The starting design was an antibody Fv directed at methylated-DNA--[protein]-cysteine S-methyltransferase, a DNA repair protein from an unclassified Synechococcus. All structures and binding effects described here were computational predictions, not measurements. Numbering runs sequentially along each chain.

Target: MGSDTVRFLLRPCWLGWILLAATPRGILAITLGDQPGPLSEELCQRHPAAELAAADPELEGWLAQVLAAIDEPVPPPPLDLGGTPFRRRVWQELTLIPAGRTVSYAELARRLGEPRSVRAVAQACGANPIALAIPCHRVIGSDGSLRGYRWGLERKKALLEREAGRHGT

Starting design: VH: QVQLQQSGAELMKPGASVKISCKSTGYSLTEYDTEWIKQRPGHGLEWIGEIIPGEDDINYNEKFKGKATFTADTSSNTAYMQLSSLTFEDSAVYYCARNNYHSADEDTYYWGQGTSVTVSS VL: DIVMTQSPSSLSASLGGRVTITCKASQDIGDYLGWYQHRPGKGPRLLIHYENKRAPGIPSRFSGGGSGRDYSFNISNLEPEDIATYYCLQMYGLSTFGGGTKLEIK

Backbone model:
């Protein structure tokens, strides 16, 4: 991760509040919550020099792309991913799960060629820095249980229900 | 407060079975993985295995397959490990521990106080 | 199974001093490594997880580092309560402990 300036915006959305933060290379983080204050506080603890950019057209455009991808295929915005090589492999594999589909944690581990590392894969899903654009909400237990979601199981459920309601899918 | 409270010390005969309990408070055991660890004096710590909620898999260290069996009672929030066909080598302190593989939260690992099992004739 | 080779097996150090313990994994474990303290008469206590992240309440004199297969653990400014056996634990696959390092303070 470089030392580039972090810009962010906050918006209400159907999931509550959403924060999008970016560097010049792309989206660094997307987080969700019930209130905007705690979201900006969390970001600024990690990036003390982060600047609110409430009217930035680029960030507004990327947020619109991310939200639209729930309902229809749209081009992905650029991402600025940190993390270990293993975590990046997990997050990249997550982006291949289409809206309206789910996979189990065990199947995701198999797709990564790491069938004995289901725990490490699940932990990487929980470490996802970019809600929605990296769709960790599409991974569920083999028994169909939701297990966990960094931004709350109610949001995970709502995302899955909306994605399942898409036409002809 | 998160706590894992284990059952008391056991004096057992060779060939018997023992069941160790691990009662969890401050969280639901259906939300976290439960692991079991053996500490035999002079042999360090050995991972026995884990139970992962919502998966069909219970993972045992190969050395403990057939020796250890994990169960859980969600209504009492209590995990269990049964050790069968006890031998003198099963004399040890056994720990349960909580783990969370679905969160980036750093305070995910909590341990029980340990249960001493002594096998003697 | 992923084998964790921990060294040294024992250490002596002075109060206020510094020690380093290493673990080498038989394969890349993607930083899925923790460090545990086991004091006599107490249960094991997590100090460091995910290679270098301190567990809540753990002082900064405990630190971890490394990547891939090679990991290290440091205690600086040694205190009497640090007399313990220390273990690494990999959690990438089916978990395995290192052999342990017994620390004595003279």
């Amino acid at each position: 991760m470089g030392s580039d300036t972090v810009r962010f915006l906050l918006r209400p959305c159907w999931l509550g509040w959403i924060l999008l933060a970016a560097t010049p290379r792309g989206i660094l983080a997307i987080t969700l919550g019930d209130q905007p204050g705690p979201l900006s506080e969390e970001l600024c603890q990690r990036h003390p020099a982060a600047e609110l950019a409430a009217a930035d057209p680029e960030l507004e455009g990327w947020l619109a792309q991310v939200l639209a991808a729930i309902d229809e295929p749209v081009p992905p915005p650029p991402l600025d991913l940190g993390g270990t090589p293993f975590r990046r492999r997990v997050w990249q594999e997550l982006t291949l799960i289409p809206a309206g589909r789910t996979v189990s944690y065990a199947e995701l581990a198999r797709r990564l060629g790491e069938p004995r590392s289901v725990r490490a894969v699940a932990q990487a899903c929980g470490a996802n820095p970019i809600a929605l654009a990296i769709p960790c909400h599409r991974v569920i237990g083999s028994d169909g249980s939701l297990r966990g979601y960094r931004w709350g199981l109610e949001r995970k459920k709502a995302l899955l229900e909306r994605e399942a309601g898409r036409h002809g899918t | 407060q998160v706590q894992l409270q284990q059952s008391g010390a056991e004096l057992m005969k060779p060939g018997a079975s023992v069941k160790i309990s691990c009662k969890s408070t401050g969280y639901s055991l259906t939300e976290y993985d439960t692991e079991w660890i053996k500490q035999r004096p002079g042999h360090g710590l050995e991972w026995i295995g884990e139970i992962i909620p919502g998966e069909d898999d219970i993972n045992y260290n190969e050395k403990f397959k057939g020796k250890a069996t994990f169960t859980a009672d969600t209504s009492s929030n209590t995990a269990y490990m049964q050790l069968s066909s006890l031998t003198f080598e099963d004399s040890a302190v056994y720990y349960c521990a909580r783990n969370n593989y679905h969160s980036a939260d750093e305070d995910t690992y909590y341990w029980g106080q340990g249960t001493s099992v002594t096998v003697s004739s | 199974d992923i084998v964790m080779t921990q060294s040294p097996s024992s250490l002596s150090a002075s109060l206020g001093g510094r020690v380093t313990i290493t673990c080498k994994a038989s394969q890349d474990i993607g930083d899925y490594l923790g460090w545990y303290q086991h004091r006599p008469g107490k249960g094991p206590r997590l100090l460091i997880h995910y290679e270098n992240k301190r567990a809540p309440g753990i002082p900064s004199r405990f630190s971890g580092g490394g990547s891939g297969r090679d990991y290290s653990f440091n205690i600086s400014n040694l205190e009497p309560e640090d007399i313990a056996t220390y273990y690494c634990l990999q959690m990438y696959g089916l978990s395995t402990f290192g052999g342990g390092t017994k620390l004595e303070i003279k």

The Fv sat on an arginine-rich patch of helices and loops. Heavy Glu35 and Glu50 formed salt bridges with target Arg119, heavy Asp33 and Glu55 with target Arg147, and light Asp1 with target Arg116. Heavy CDR-H3 lay across target Tyr105, Arg119 and Ala127. Light Tyr32 and Tyr92 flanked target Phe86, while light Tyr50 met target Arg87.

## Candidate 1: light Gly30Leu and Ser95Thr

Light Gly30 had grazed target Thr84, and light Ser95 had hydrogen-bonded to target Arg119. With both replaced, predicted binding weakened greatly relative to the parent sequence, the best design up to that point. No reliable pose emerged. Leucine may have suited its surroundings poorly, but the two effects could not be separated.

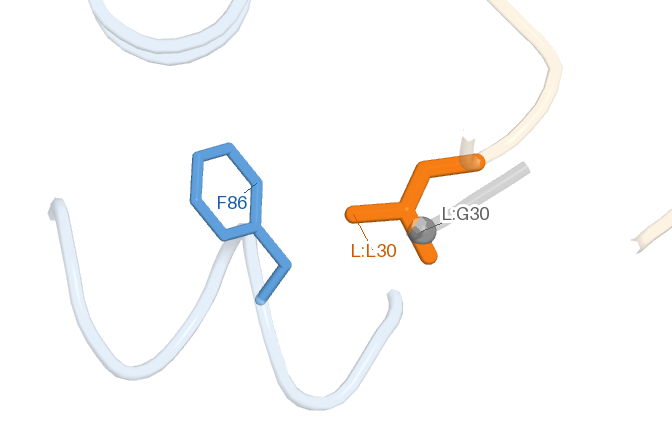
Light Gly30Leu beside target Phe86, with the old side chain gray, the new one orange and target residues blue. These views use one predicted model apiece and draw its polar contacts as dashes; some don't hold up in repeat predictions, and the text doesn't count them.

## Candidate 2: light Tyr32Ser

Light Tyr32 had rested against target Phe86, Ala120 and Gln123 and hydrogen-bonded to the Ala120 backbone. In the Tyr32Ser variant, predicted recognition of the target was much poorer, and the Fv could not be placed with confidence. Serine kept a hydroxyl but probably lacked the reach and ring surface to make those contacts.

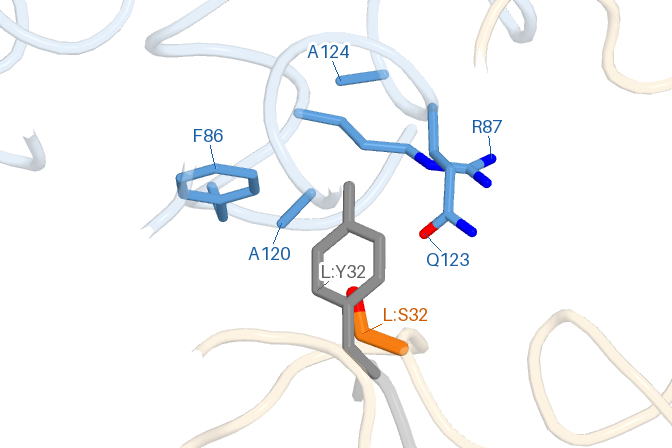
Light Tyr32Ser with target Phe86, Arg87, Ala120, Gln123 and Ala124.

## Candidate 3: light Tyr92Trp

Tryptophan replaced light Tyr92, which had packed against target Phe86, Glu114 and Ser117 and hydrogen-bonded to the last two. What followed for predicted binding was impairment, with no dependable pose. The larger ring may have fitted badly, and it lacked the hydroxyl that presumably engaged target Glu114.

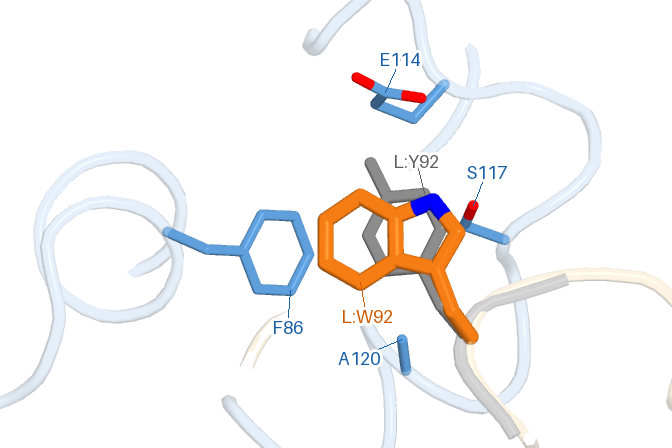
Light Tyr92Trp with target Phe86, Glu114, Ser117 and Ala120.

## Candidate 4: light Ser95Ile

This replacement removed the hydroxyl through which light Ser95 had bonded to target Arg119. Predicted binding was essentially unchanged, and the parent sequence stayed. Isoleucine lay against target Arg119 instead, and heavy Tyr101 gained contact with target Arg147. The hydrogen bond thus seemed dispensable, which cast suspicion on Gly30Leu in candidate 1.

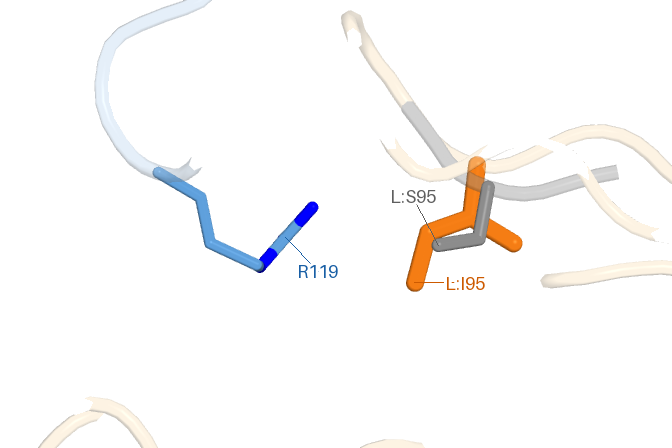
Light Ser95Ile beside target Arg119.

## Candidate 5: light Tyr92Leu

Leucine took the place of the light-chain ring that had touched target Phe86, Glu114 and Ser117. In this variant, computed recognition was poorer and the pose uncertain. Since both a larger aromatic and an aliphatic residue had fallen short, the site appeared to need tyrosine's combination of ring and hydroxyl.

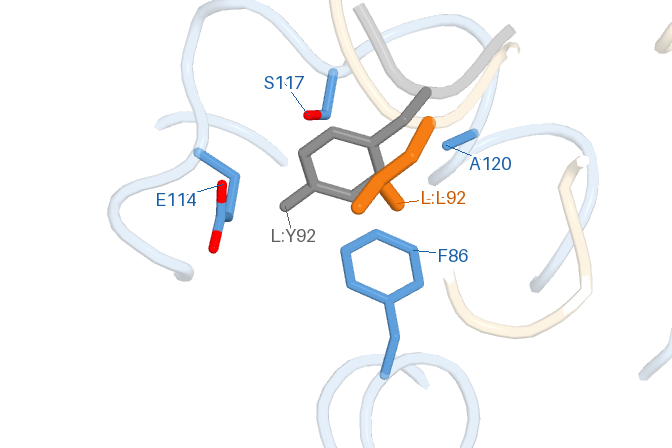
Light Tyr92Leu with target Phe86, Glu114, Ser117 and Ala120.

## Candidate 6: heavy His102Trp and light Met91Arg

Heavy His102 had lain against target Tyr105 and Arg147, hydrogen-bonding to the latter, while light Met91 had only brushed target Arg119 and Ala120. Replacing both enhanced predicted binding, and this candidate became the parent sequence.

Tryptophan kept the packing without the hydrogen bond. Light Arg91 lay against target Arg119 despite their like charges. Heavy Glu35 lost its salt bridge, and hydrogen bonds from heavy Tyr101 to target Gln123 and light Ser95 to target Arg119 disappeared. Broader packing may have compensated, but the contacts did not clearly explain the gain or assign it to either replacement.

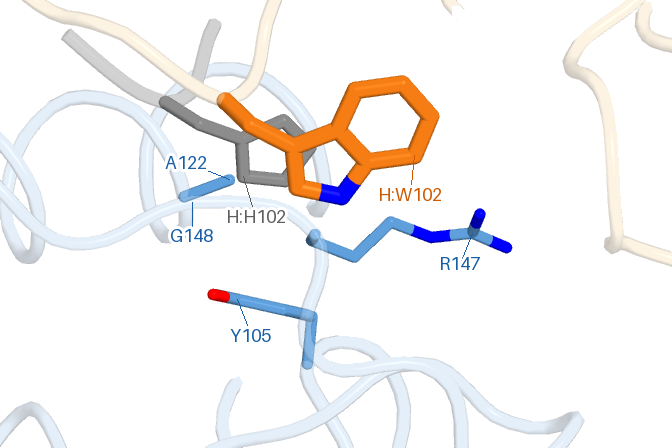
Heavy His102Trp with target Tyr105, Ala122, Arg147 and Gly148.

## Candidate 7: heavy Asn99Asp

Heavy Asn99 had made only marginal contact with target Arg119. With aspartate there, predicted binding was about level with the parent sequence, which was retained. A new salt bridge to target Arg119 did form, but the cost of stripping water from the charge may have offset it.

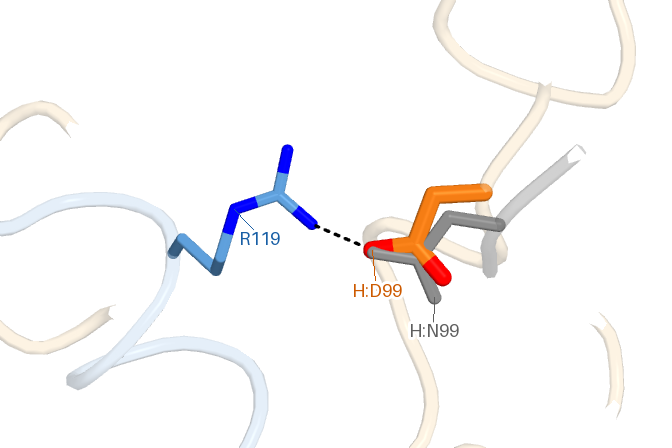
Heavy Asn99Asp beside target Arg119.

## Candidate 8: heavy Ala104Glu and light Tyr32Ile

Heavy Ala104 had touched target Ala127, and light Tyr32 had spanned target Phe86, Ala120 and Gln123. In the double variant, predicted recognition was poorer.

Heavy Glu104 formed a salt bridge with target Arg87, and heavy Glu35 regained its own with target Arg119. However, light Ile32 reached only target Phe86, light Tyr92 lost packing, and heavy Glu55 lost a bond to the target Ser142 backbone. Given candidate 2, removal of the tyrosine was the likelier cause, although the glutamate was never tested alone.

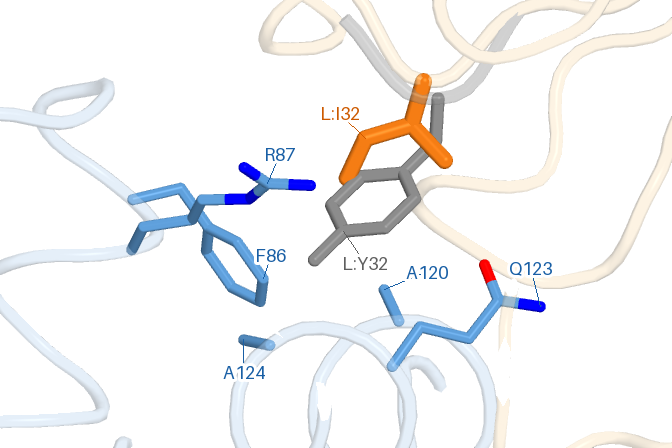
Light Tyr32Ile with target Phe86, Arg87, Ala120, Gln123 and Ala124.

## Candidate 9: heavy Asn99Asp and light Asp31His

These replacements altered two residues with faint contacts, heavy Asn99 at target Arg119 and light Asp31 at target Thr84. The predicted consequence was impaired binding. Heavy Asp99 again formed its salt bridge and light His31 pressed against target Thr84, but heavy Glu55 lost its hydrogen bonds to target Ser142. Because Asn99Asp alone had been neutral, Asp31His was implicated, perhaps through removing negative charge near a basic surface.

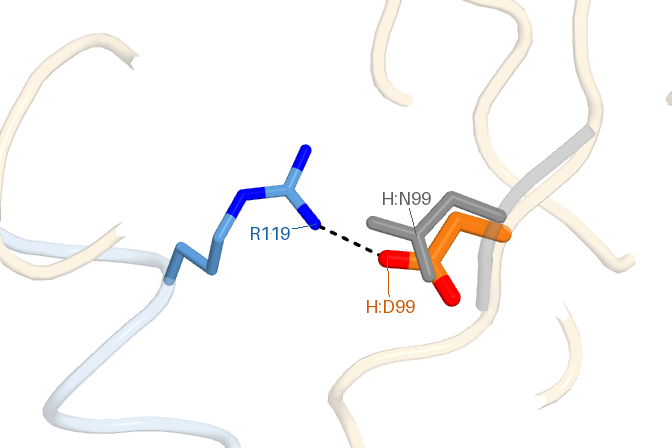
Heavy Asn99Asp next to target Arg119.

## Candidate 10: heavy Gly54Ser

Heavy Gly54 had skimmed target Asp143 and Arg147. With serine, computed binding was roughly unchanged, and the parent sequence was kept. Serine made the same slight contacts, while neighboring heavy Pro53 lost its backbone hydrogen bond to target Arg147. A small side chain apparently fitted without adding anything.

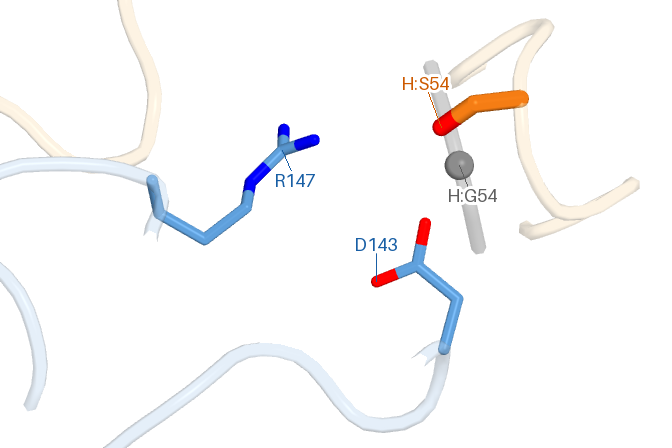
Heavy Gly54Ser with target Asp143 and Arg147.

## Candidate 11: heavy Tyr101Val

Heavy Tyr101 had covered target Val118, Arg119 and Ala122. In the Tyr101Val variant, predicted recognition was largely intact, though the replacement was not carried forward. Valine retained only the contact with target Arg119, suggesting that this ring mattered less than light Tyr32 or Tyr92.

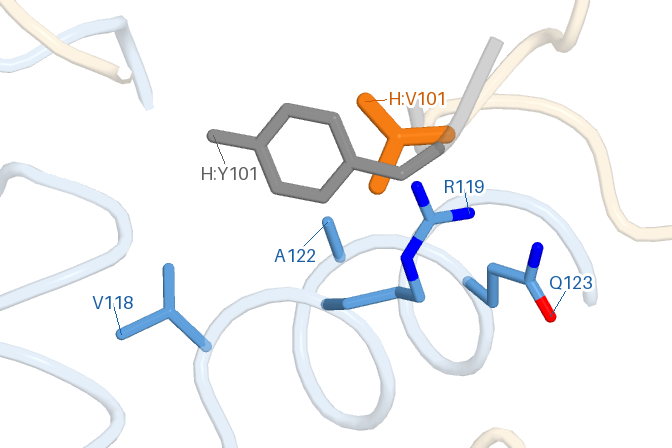
Heavy Tyr101Val with target Val118, Arg119, Ala122 and Gln123.

## Candidate 12: light Gly30Asp

Aspartate replaced light Gly30, which had only grazed target Thr84. What followed was a large enhancement of predicted binding, making this the parent sequence.

Light Asp30 packed against target Thr84 and Phe86 and hydrogen-bonded to Thr84 and the Phe86 backbone. Light Tyr32 gained a hydrogen bond to target Arg87, while light Tyr92 lost contact with target Ala120. The carboxylate probably satisfied polar groups at the start of this target helix, where negative charge is generally favorable. The leucine of candidate 1 could not have done so.

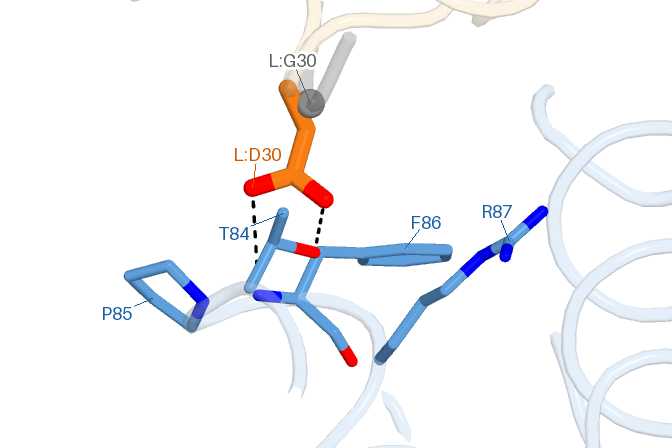
Light Gly30Asp with target Thr84, Pro85, Phe86 and Arg87.

## Candidate 13: light Gly93Ser

Light Gly93 had been in slight contact with target Arg116 and Ser117. With serine, predicted binding improved relative to the parent sequence, and the replacement was adopted.

Serine's own contacts were just as slight. Elsewhere, heavy Thr30 gained a backbone hydrogen bond to target Arg147, heavy Glu35 bridged to target Arg119, and heavy Glu55 met target Gly141. Heavy Tyr101 lost contact with target Val118 and a bond to the target Arg119 backbone. The benefit was probably indirect, perhaps from a stiffer CDR-L3.

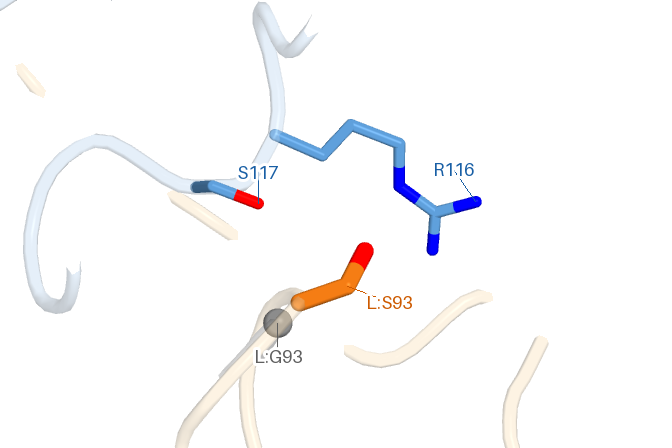
Light Gly93Ser with target Arg116 and Ser117.

## Candidate 14: heavy Gly54Lys and light Tyr32Trp, Tyr50Thr and Leu94Gln

Heavy Gly54 had brushed target Asp143. Light Tyr32 had engaged target Phe86, Arg87 and Ala120, light Tyr50 had packed against and bonded to target Arg87, and light Leu94 had held target Arg116 through packing and a backbone hydrogen bond.

In this variant, predicted recognition was far poorer, and no trustworthy pose was found. Losing both tyrosines around target Arg87 was a plausible cause, as was adding lysine near a basic surface, but no single replacement could be blamed.

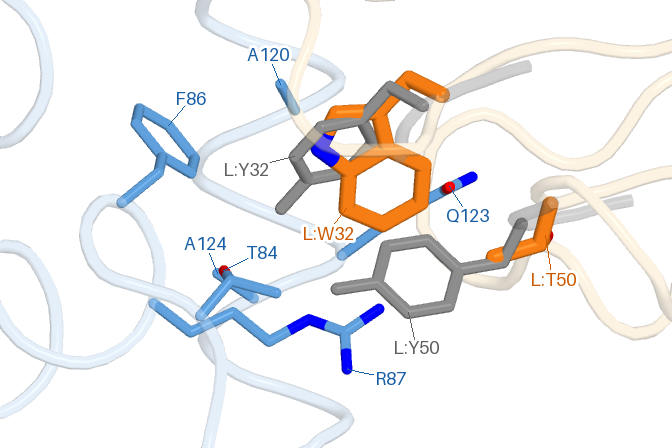
Light Tyr32Trp and Tyr50Thr with target Thr84, Phe86, Arg87, Ala120, Gln123 and Ala124.

## Candidate 15: heavy Asp57Tyr, Trp102His, Ser103Asp and Ala104Pro

Heavy Asp57 had had no lasting target contact. Heavy Trp102 had packed against target Tyr105, Ala122 and Arg147, heavy Ser103 had grazed target Gln123, and heavy Ala104 had lain on target Gly126 and Ala127. Together, the four replacements enhanced predicted binding and were kept.

Heavy Tyr57 reached target Val118 and hydrogen-bonded to the target Arg116 backbone, and heavy Pro104 extended its position's packing to target Gln123. The restored heavy His102 still met target Tyr105 and Arg147, while heavy Asp103 remained peripheral. Heavy Gly54 gained a backbone bond to target Arg147, heavy Glu55 shifted toward target Tyr105 and Ala106, and heavy Glu35 lost its salt bridge. The added surface and a more rigid CDR-H3 may have helped, though no replacement was isolated.

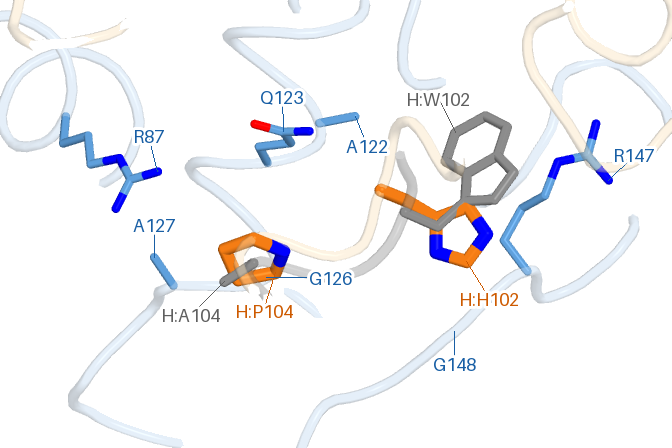
Heavy Trp102His and Ala104Pro with target Arg87, Ala122, Gln123, Gly126, Ala127, Arg147 and Gly148.

## The final design and the target's preferences

Candidate 15 was the best overall, with a confidently modelled interface and far better predicted binding than the start. It carried heavy Asp57Tyr, Ser103Asp and Ala104Pro and light Gly30Asp, Met91Arg and Gly93Ser.

Final design: VH: QVQLQQSGAELMKPGASVKISCKSTGYSLTEYDTEWIKQRPGHGLEWIGEIIPGEDYINYNEKFKGKATFTADTSSNTAYMQLSSLTFEDSAVYYCARNNYHDPDEDTYYWGQGTSVTVSS VL: DIVMTQSPSSLSASLGGRVTITCKASQDIDDYLGWYQHRPGKGPRLLIHYENKRAPGIPSRFSGGGSGRDYSFNISNLEPEDIATYYCLQRYSLSTFGGGTKLEIK

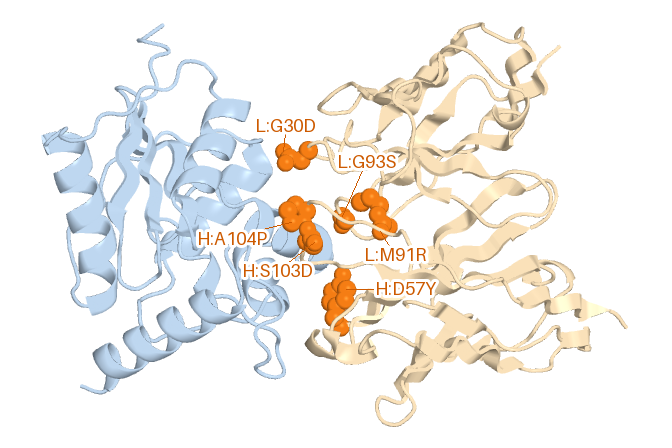
The whole final complex, with the target pale blue, the binder pale orange and side chains that differ from the start as orange spheres.

The predictions most clearly favored a ring of light-chain contacts around target Thr84, Phe86 and Arg87: aspartate at light 30 to accept hydrogen bonds, and tyrosines at light 32 and 92 to combine packing with polar contacts. They also favored serine over glycine at light 93. Every candidate that replaced either tyrosine, or light Asp31, fared worse.

Elsewhere, the favored design met target Arg119 with heavy Asp33 and Glu50, target Arg87 with light Tyr50, and target Tyr105 and Arg147 with a ring at heavy 102. Heavy Tyr57, heavy Pro104 and light Arg91 added packing, but were supported only in combinations. Light 95 and heavy 101 tolerated aliphatic residues, and heavy 54 tolerated serine. Above all, the predictions argued against giving up well-seated tyrosines and against assuming that another salt bridge to this arginine-rich surface would strengthen binding.